# Reading an antibody interface with a Tat pathway signal sequence domain protein

The target, a Tat pathway signal sequence domain protein from Hyphomicrobiaceae: MELNKLEPKGSDCRAYFVIDNKGDKTYEALKLDLILFRPDGIIDQRFAVELAPLKGKKRTVKLFDVANTSCDDVGSFLINDVMECKAGSEDVADCLEDLAVSSRTDNALNK

The starting antibody Fv: VH: QITLKESGPTLVKPTQTLTLTCTVSGFSLTDYVVHWIRQPPGKALEWLGVIRTEGYTYYNAAFMSRLTITKDNSKNQVVLTMNNMDPVDTATYYCARTTQLNSYFDYWGQGTLVTVSS VL: DIQMTQSPSSLSASVGDRVTITCKASQDIKDFLAWYQQKPGKAPKLLIYDASNRYTGVPDRFSGSGYGTDFTFTISSLQPEDIATYFCQQYFKTTYTFGQGTKLEIK

A model of the two together, with the target as the first chain:
Amino acid sequence: MELNKLEPKGSDCRAYFVIDNKGDKTYEALKLDLILFRPDGIIDQRFAVELAPLKGKKRTVKLFDVANTSCDDVGSFLINDVMECKAGSEDVADCLEDLAVSSRTDNALNK
Amino acid sequence: QITLKESGPTLVKPTQTLTLTCTVSGFSLTDYVVHWIRQPPGKALEWLGVIRTEGYTYYNAAFMSRLTITKDNSKNQVVLTMNNMDPVDTATYYCARTTQLNSYFDYWGQGTLVTVSS
Amino acid sequence: DIQMTQSPSSLSASVGDRVTITCKASQDIKDFLAWYQQKPGKAPKLLIYDASNRYTGVPDRFSGSGYGTDFTFTISSLQPEDIATYFCQQYFKTTYTFGQGTKLEIK
């Protein structure tokens, strides 16, 4: 999961996430507990983010608008937990451990 | 002004197919996600399913064999099709939206009551 | 599926009263819970998200609290325009579930 770009969208900040599923399985549920930090490190917002579906051997782009937030007020994102993870209708363990994170922006994406 | 409005038949006979249309205004279906939710009389709301901005659908397992959700971005319409209606499917049907990121519903339609009876 | 149990089912109170409604989840949902208001014949309106955050334009008399399984929605000083049904929603899992609603009436 890569934070690829932040873009102003009216009063919101649009985040672009690129997820590269290199495995064969399609994820039918991948729900994240995602935390936004301000630049000063104070927690700003928390999100229940659904990334699925993620087709096997495919890169997928997900667009997330951070409501009423200027992109200048975005510090970093933290994947605090994976709340639901299913592939082929079965629960998958270790989804957080297997999830690699990166950023092409000045804003970190951590786990 | 952001609005969602459900339209379609208010009376359906058992075994028939229900088709409801959610017409949206003030936002784009390329940016926001629309869900279908229903409320049987005197009971809790039930989430039926969603069509995402990329056209992917996800359905509540309890209904997935009977549901189809489609959309037309240019017409600002999201369509619910539910096969093999039964009197227990009598409910008020709502469409509601989320952002791509958030999972709570910031705008709802007024709902439409669909009665399933002979 | 995560069951959401709301209490009470109905409630009568006087203008100026403090009103409390509870919502209980069948499993830990952290703070991924919203509260909605629905007036008769109207679309539902979002009041509270993430258990405690007021949505834009929501009056300060509306508040929420809780974490895990037990959640509380409070109206600090009931107003005549607050006659409505109130319901909670979990969004911890993708199959969203709702409380059965609490009908609030003014005495």

The site lies mostly on target strands, where hydrophobic F47, V49, F64 and M83 sit among charged residues such as K31, R46, E50 and E84. Binder residues are marked VH or VL, and unmarked residues belong to the target. Numbering is sequential along each chain. All structures and binding outcomes here are computed, not measured.

## Hydrophobic contacts and their neighbours

Problem: VH Y32F changes a CDR-H1 residue with no steady contact, and VH L101F changes a CDR-H3 leucine lying against F47, V49, F64 and V66. Would this variant beat the starting design?

Solution: Probably not; it is predicted to fall short. No reliable pose emerges. Phenylalanine may be too bulky for the leucine's place, but the two mutations cannot be separated.

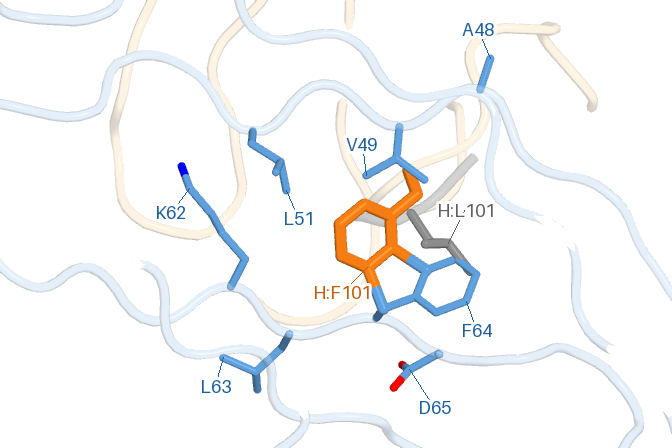
VH L101F near V49 and F64, with the old side chain gray, the new one orange and target residues blue. These views use one predicted model apiece and draw its polar contacts as dashes; the text goes by what most predictions agree on, which may be fewer bonds.

Problem: In CDR-L1, VL K30R replaces a lysine that pairs with D33 and D81 but sits near positive R46. VL F32W enlarges a ring touching D33, R46, F47, A48 and M83. Is binding better, worse or the same?

Solution: Far better, by prediction, and both mutations enter the running best. Arginine pairs with D81, tryptophan keeps the old ring's partners, and VL D50 gains a salt bridge to R46. Broader packing and less repulsion may both contribute.

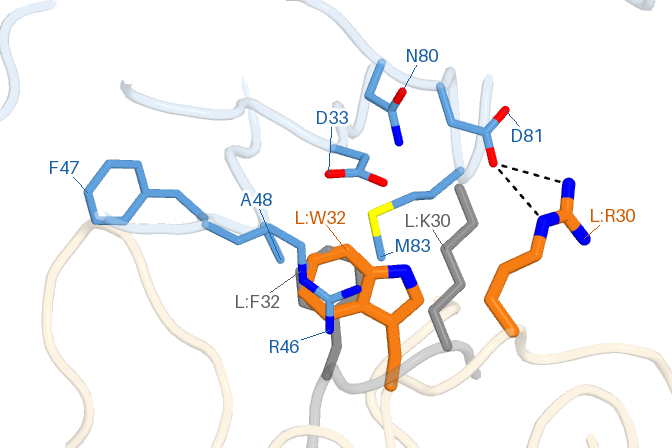
VL F32W and VL K30R beside D33, R46, D81 and M83.

Problem: VH L101Q puts an amide where leucine meets F47, V49, F64 and V66. VL F92Y adds a hydroxyl to a CDR-L3 ring resting on M83. Which way does binding move?

Solution: Downward, in the prediction. Tyrosine still reaches M83, while glutamine loses V49 and V66. A polar group plausibly suits this greasy patch poorly, though the tyrosine may share the blame.

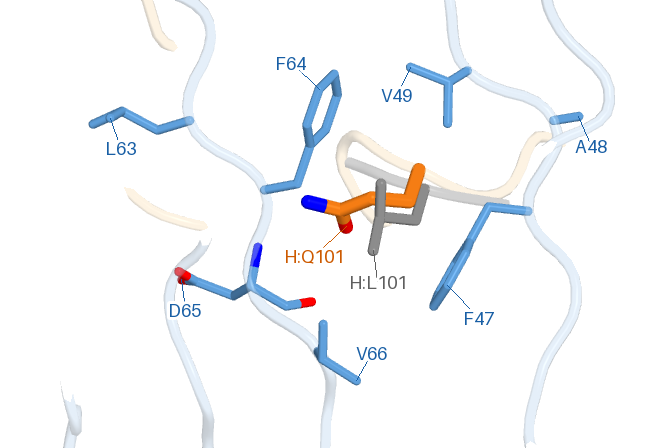
VH L101Q among F47, V49, F64 and V66.

Problem: VH N102I replaces a CDR-H3 asparagine that only grazes R46, F47 and A48. If built, would it beat the running best?

Solution: Probably not; it is predicted to fall far short. Isoleucine settles against F47 and F64, but VH L101 loses F47 and V66, and the VL D50 bridge to R46 disappears. The branched side chain seems to compete with its neighbour.

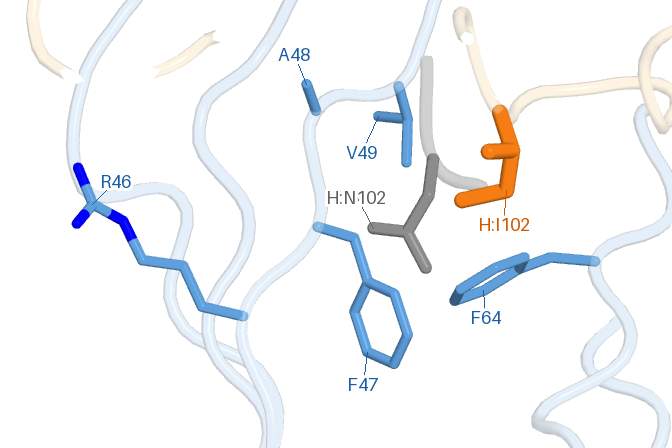
VH N102I beside F47 and F64.

## Charged partners and the M83 surface

Problem: VH E54A removes a CDR-H2 carboxylate paired with K62, while VL R30K returns lysine to the position paired with D81. Is this variant better, worse or the same?

Solution: Far worse, as modelled. Lysine keeps the D81 bridge, but alanine makes no lasting contact. Losing the K62 pair is a plausible cost, although giving up arginine may also matter.

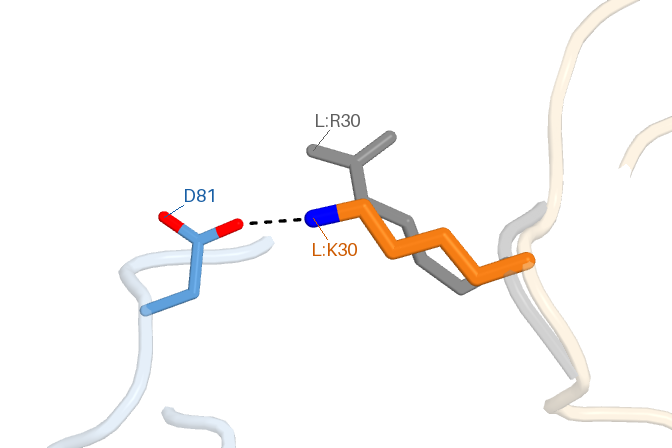
VL R30K beside D81.

Problem: Suppose the running best acquires VL F92E, trading the ring on M83 for an acid. Where does binding go?

Solution: Predicted binding drops. Glutamate only brushes K31 and M83, and VL D50 loses R46. A carboxylate is probably a poor substitute for an aromatic face against methionine.

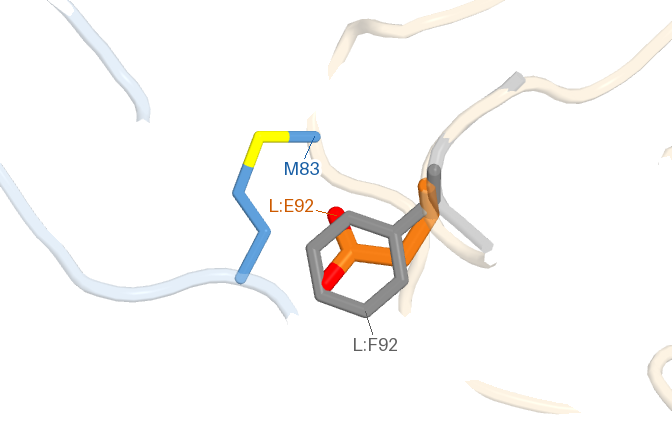
VL F92E beside M83.

## CDR-H3 and CDR-L3

Problem: VH N102L puts leucine in place of the asparagine skimming R46, F47 and A48. Would it outdo the running best?

Solution: Probably not; it is computed to bind worse. Leucine contacts E50, while VH L101 loses V66 and VL D50 loses R46. As with isoleucine, an aliphatic group here appears to disturb nearby contacts.

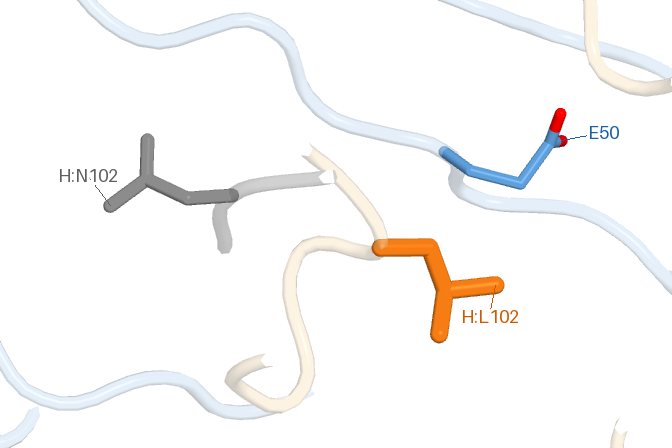
VH N102L near E50, with the old binder laid onto the new pose.

Problem: VH S103R replaces a small CDR-H3 serine in light contact with K31 and A48. Better, worse or the same?

Solution: Far worse, by prediction. With no dependable pose, contacts cannot explain it, but a long cation might crowd the site and repel K31.

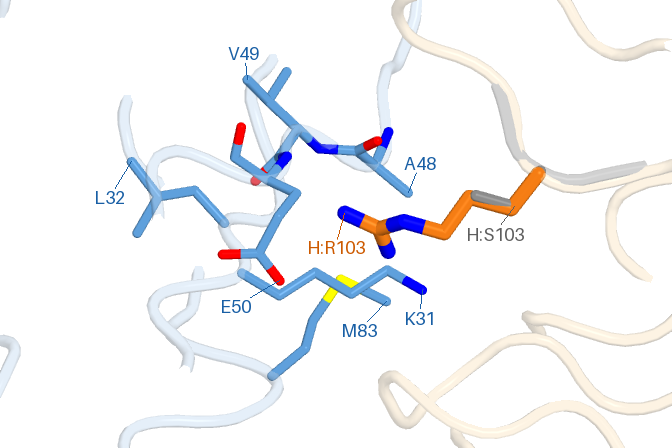
VH S103R near K31 and A48, with the variant laid onto the earlier design's pose.

Problem: VH Q100A trims a CDR-H3 glutamine lying on F64. VL T94V replaces a CDR-L3 threonine hydrogen-bonded to E50 and E84. In which direction does binding move?

Solution: Sharply downward, in the prediction, and no trustworthy pose results. Valine lacks threonine's hydroxyl and alanine offers little packing surface, so either loss could be responsible.

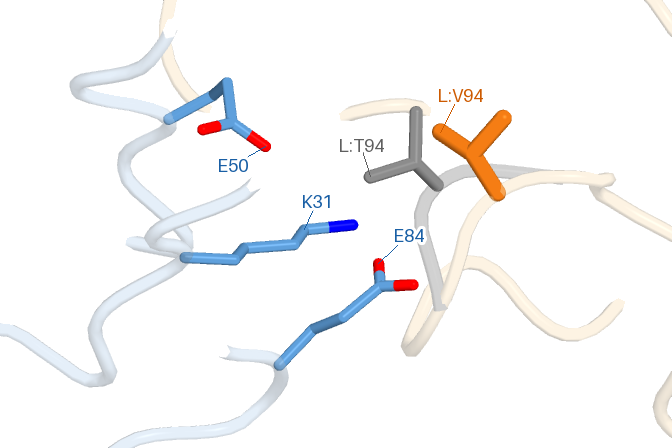
VL T94V near E50 and E84, with the variant laid onto the earlier design's pose.

Problem: VL Y96D puts an acid where a CDR-L3 tyrosine just reaches K31. Would this beat the running best?

Solution: Probably not; they are predicted to be about even, so tyrosine stays. Aspartate makes no steady contact, perhaps because it is too short to pair with K31.

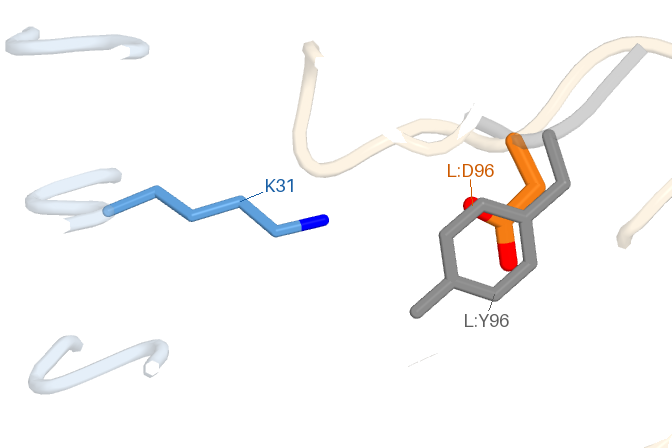
VL Y96D near K31.

Problem: VH N102H exchanges the asparagine grazing R46, F47 and A48 for histidine. Is the variant better, worse or the same?

Solution: Better, as modelled, and it becomes the running best. Histidine rests on F47, though VH L101 loses V49. Its flat, polar ring may add packing with less disruption than isoleucine or leucine, since the VL D50 bridge to R46 survives.

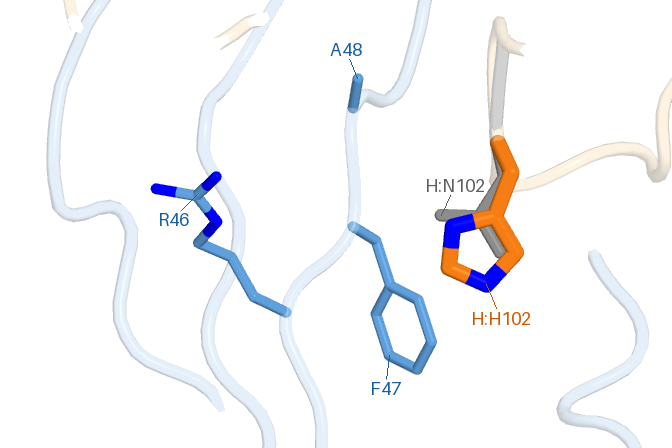
VH N102H beside R46, F47 and A48.

## From the P53 loop to the strands

Problem: VH Y56K replaces a CDR-H2 ring lying on P53. VL T94E replaces the threonine bonded to E50 and E84. Which way does binding go?

Solution: Downward, by prediction, and the pose shifts. Lysine finds no stable partner, and glutamate merely skims K31. Lost proline packing and repulsion from the target's acids are both plausible causes.

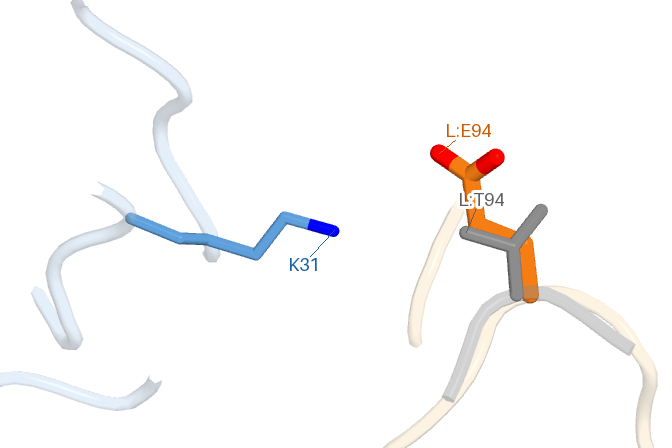
VL T94E near K31, with the old binder laid onto the new pose.

Problem: VH L101M replaces the leucine now touching F47, F64 and V66. Would this variant surpass the running best?

Solution: Probably not; computed binding is about level, and leucine stays. Methionine keeps those contacts and the backbone hydrogen bond to A48, and adds V49. A flexible nonpolar chain apparently does the same job.

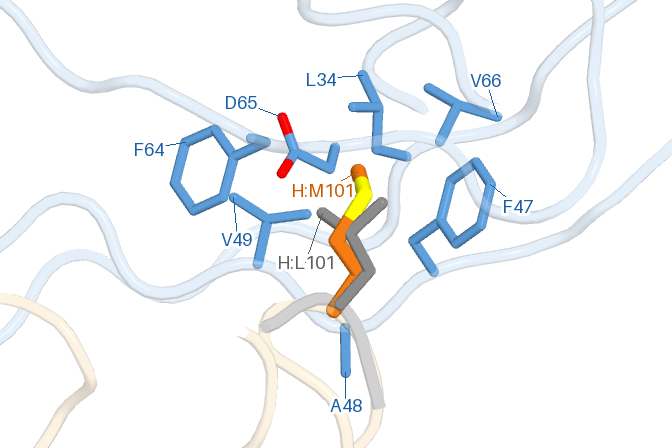
VH L101M among F47, V49, F64 and V66.

## VL beside R46 and K31

Problem: VL D31M replaces a CDR-L1 aspartate that forms a salt bridge with R46. Is binding better, worse or unchanged?

Solution: Far worse, in the model. Methionine lies against R46 but cannot balance its charge. VL D50 also loses R46, and VH D31 loses its bridge to K9. R46 seems to need acidic partners more than extra packing.

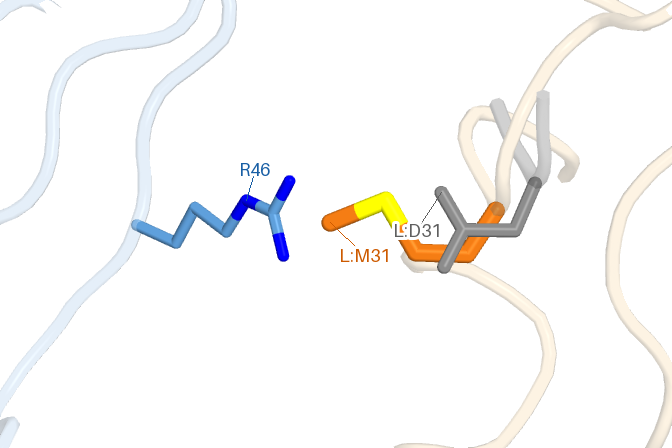
VL D31M beside R46.

Problem: VL Y91E replaces a CDR-L3 tyrosine whose backbone hydrogen-bonds to K31. If the running best acquires it, where does binding move?

Solution: Upward, by prediction, and the mutation is kept. The backbone bond persists, VH R52 and VH E54 gain salt bridges to E50 and K62 respectively, and VH S103 bonds to K31. Some packing against F47 and V66 is lost. Negative charge near K31 may help, but glutamate forms no salt bridge itself, so the cause is uncertain.

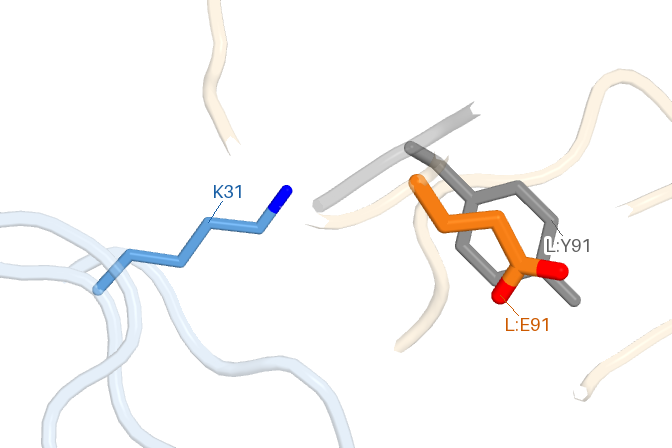
VL Y91E beside K31.

## What the target wants

The best design overall carries VH N102H, VL K30R, VL F32W and VL Y91E, and is predicted to bind far better than the start, with a confidently modelled interface.

Its sequence: VH: QITLKESGPTLVKPTQTLTLTCTVSGFSLTDYVVHWIRQPPGKALEWLGVIRTEGYTYYNAAFMSRLTITKDNSKNQVVLTMNNMDPVDTATYYCARTTQLHSYFDYWGQGTLVTVSS VL: DIQMTQSPSSLSASVGDRVTITCKASQDIRDWLAWYQQKPGKAPKLLIYDASNRYTGVPDRFSGSGYGTDFTFTISSLQPEDIATYFCQQEFKTTYTFGQGTKLEIK

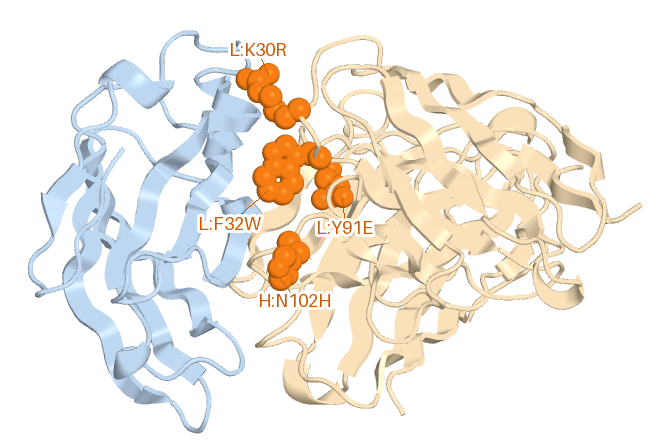
The whole final complex, with the target pale blue, the binder pale orange and side chains that differ from the start as orange spheres.

Against F47 and F64, the predictions favor leucine or methionine at VH 101, with histidine beside it at VH 102. They favor aromatic rings at VL 32 and VL 92 over M83, although the gain from VL W32 cannot be separated from that of VL R30.

Around this packing, they favor complementary polar groups: VL D31 for R46, VL R30 for D81, VH E54 for K62 and VL E91 near K31. The best design also pairs VH R52 with E50 and VL T94 with E84, and rests VH Y56 on P53 and VH Q100 on F64.

The predictions disfavor isoleucine or leucine at VH 102, arginine at VH 103, glutamate at VL 92 and methionine in place of the acid at VL 31. Phenylalanine or glutamine at VH 101, and valine or glutamate at VL 94, also look unfavorable, though that evidence comes only from paired mutations.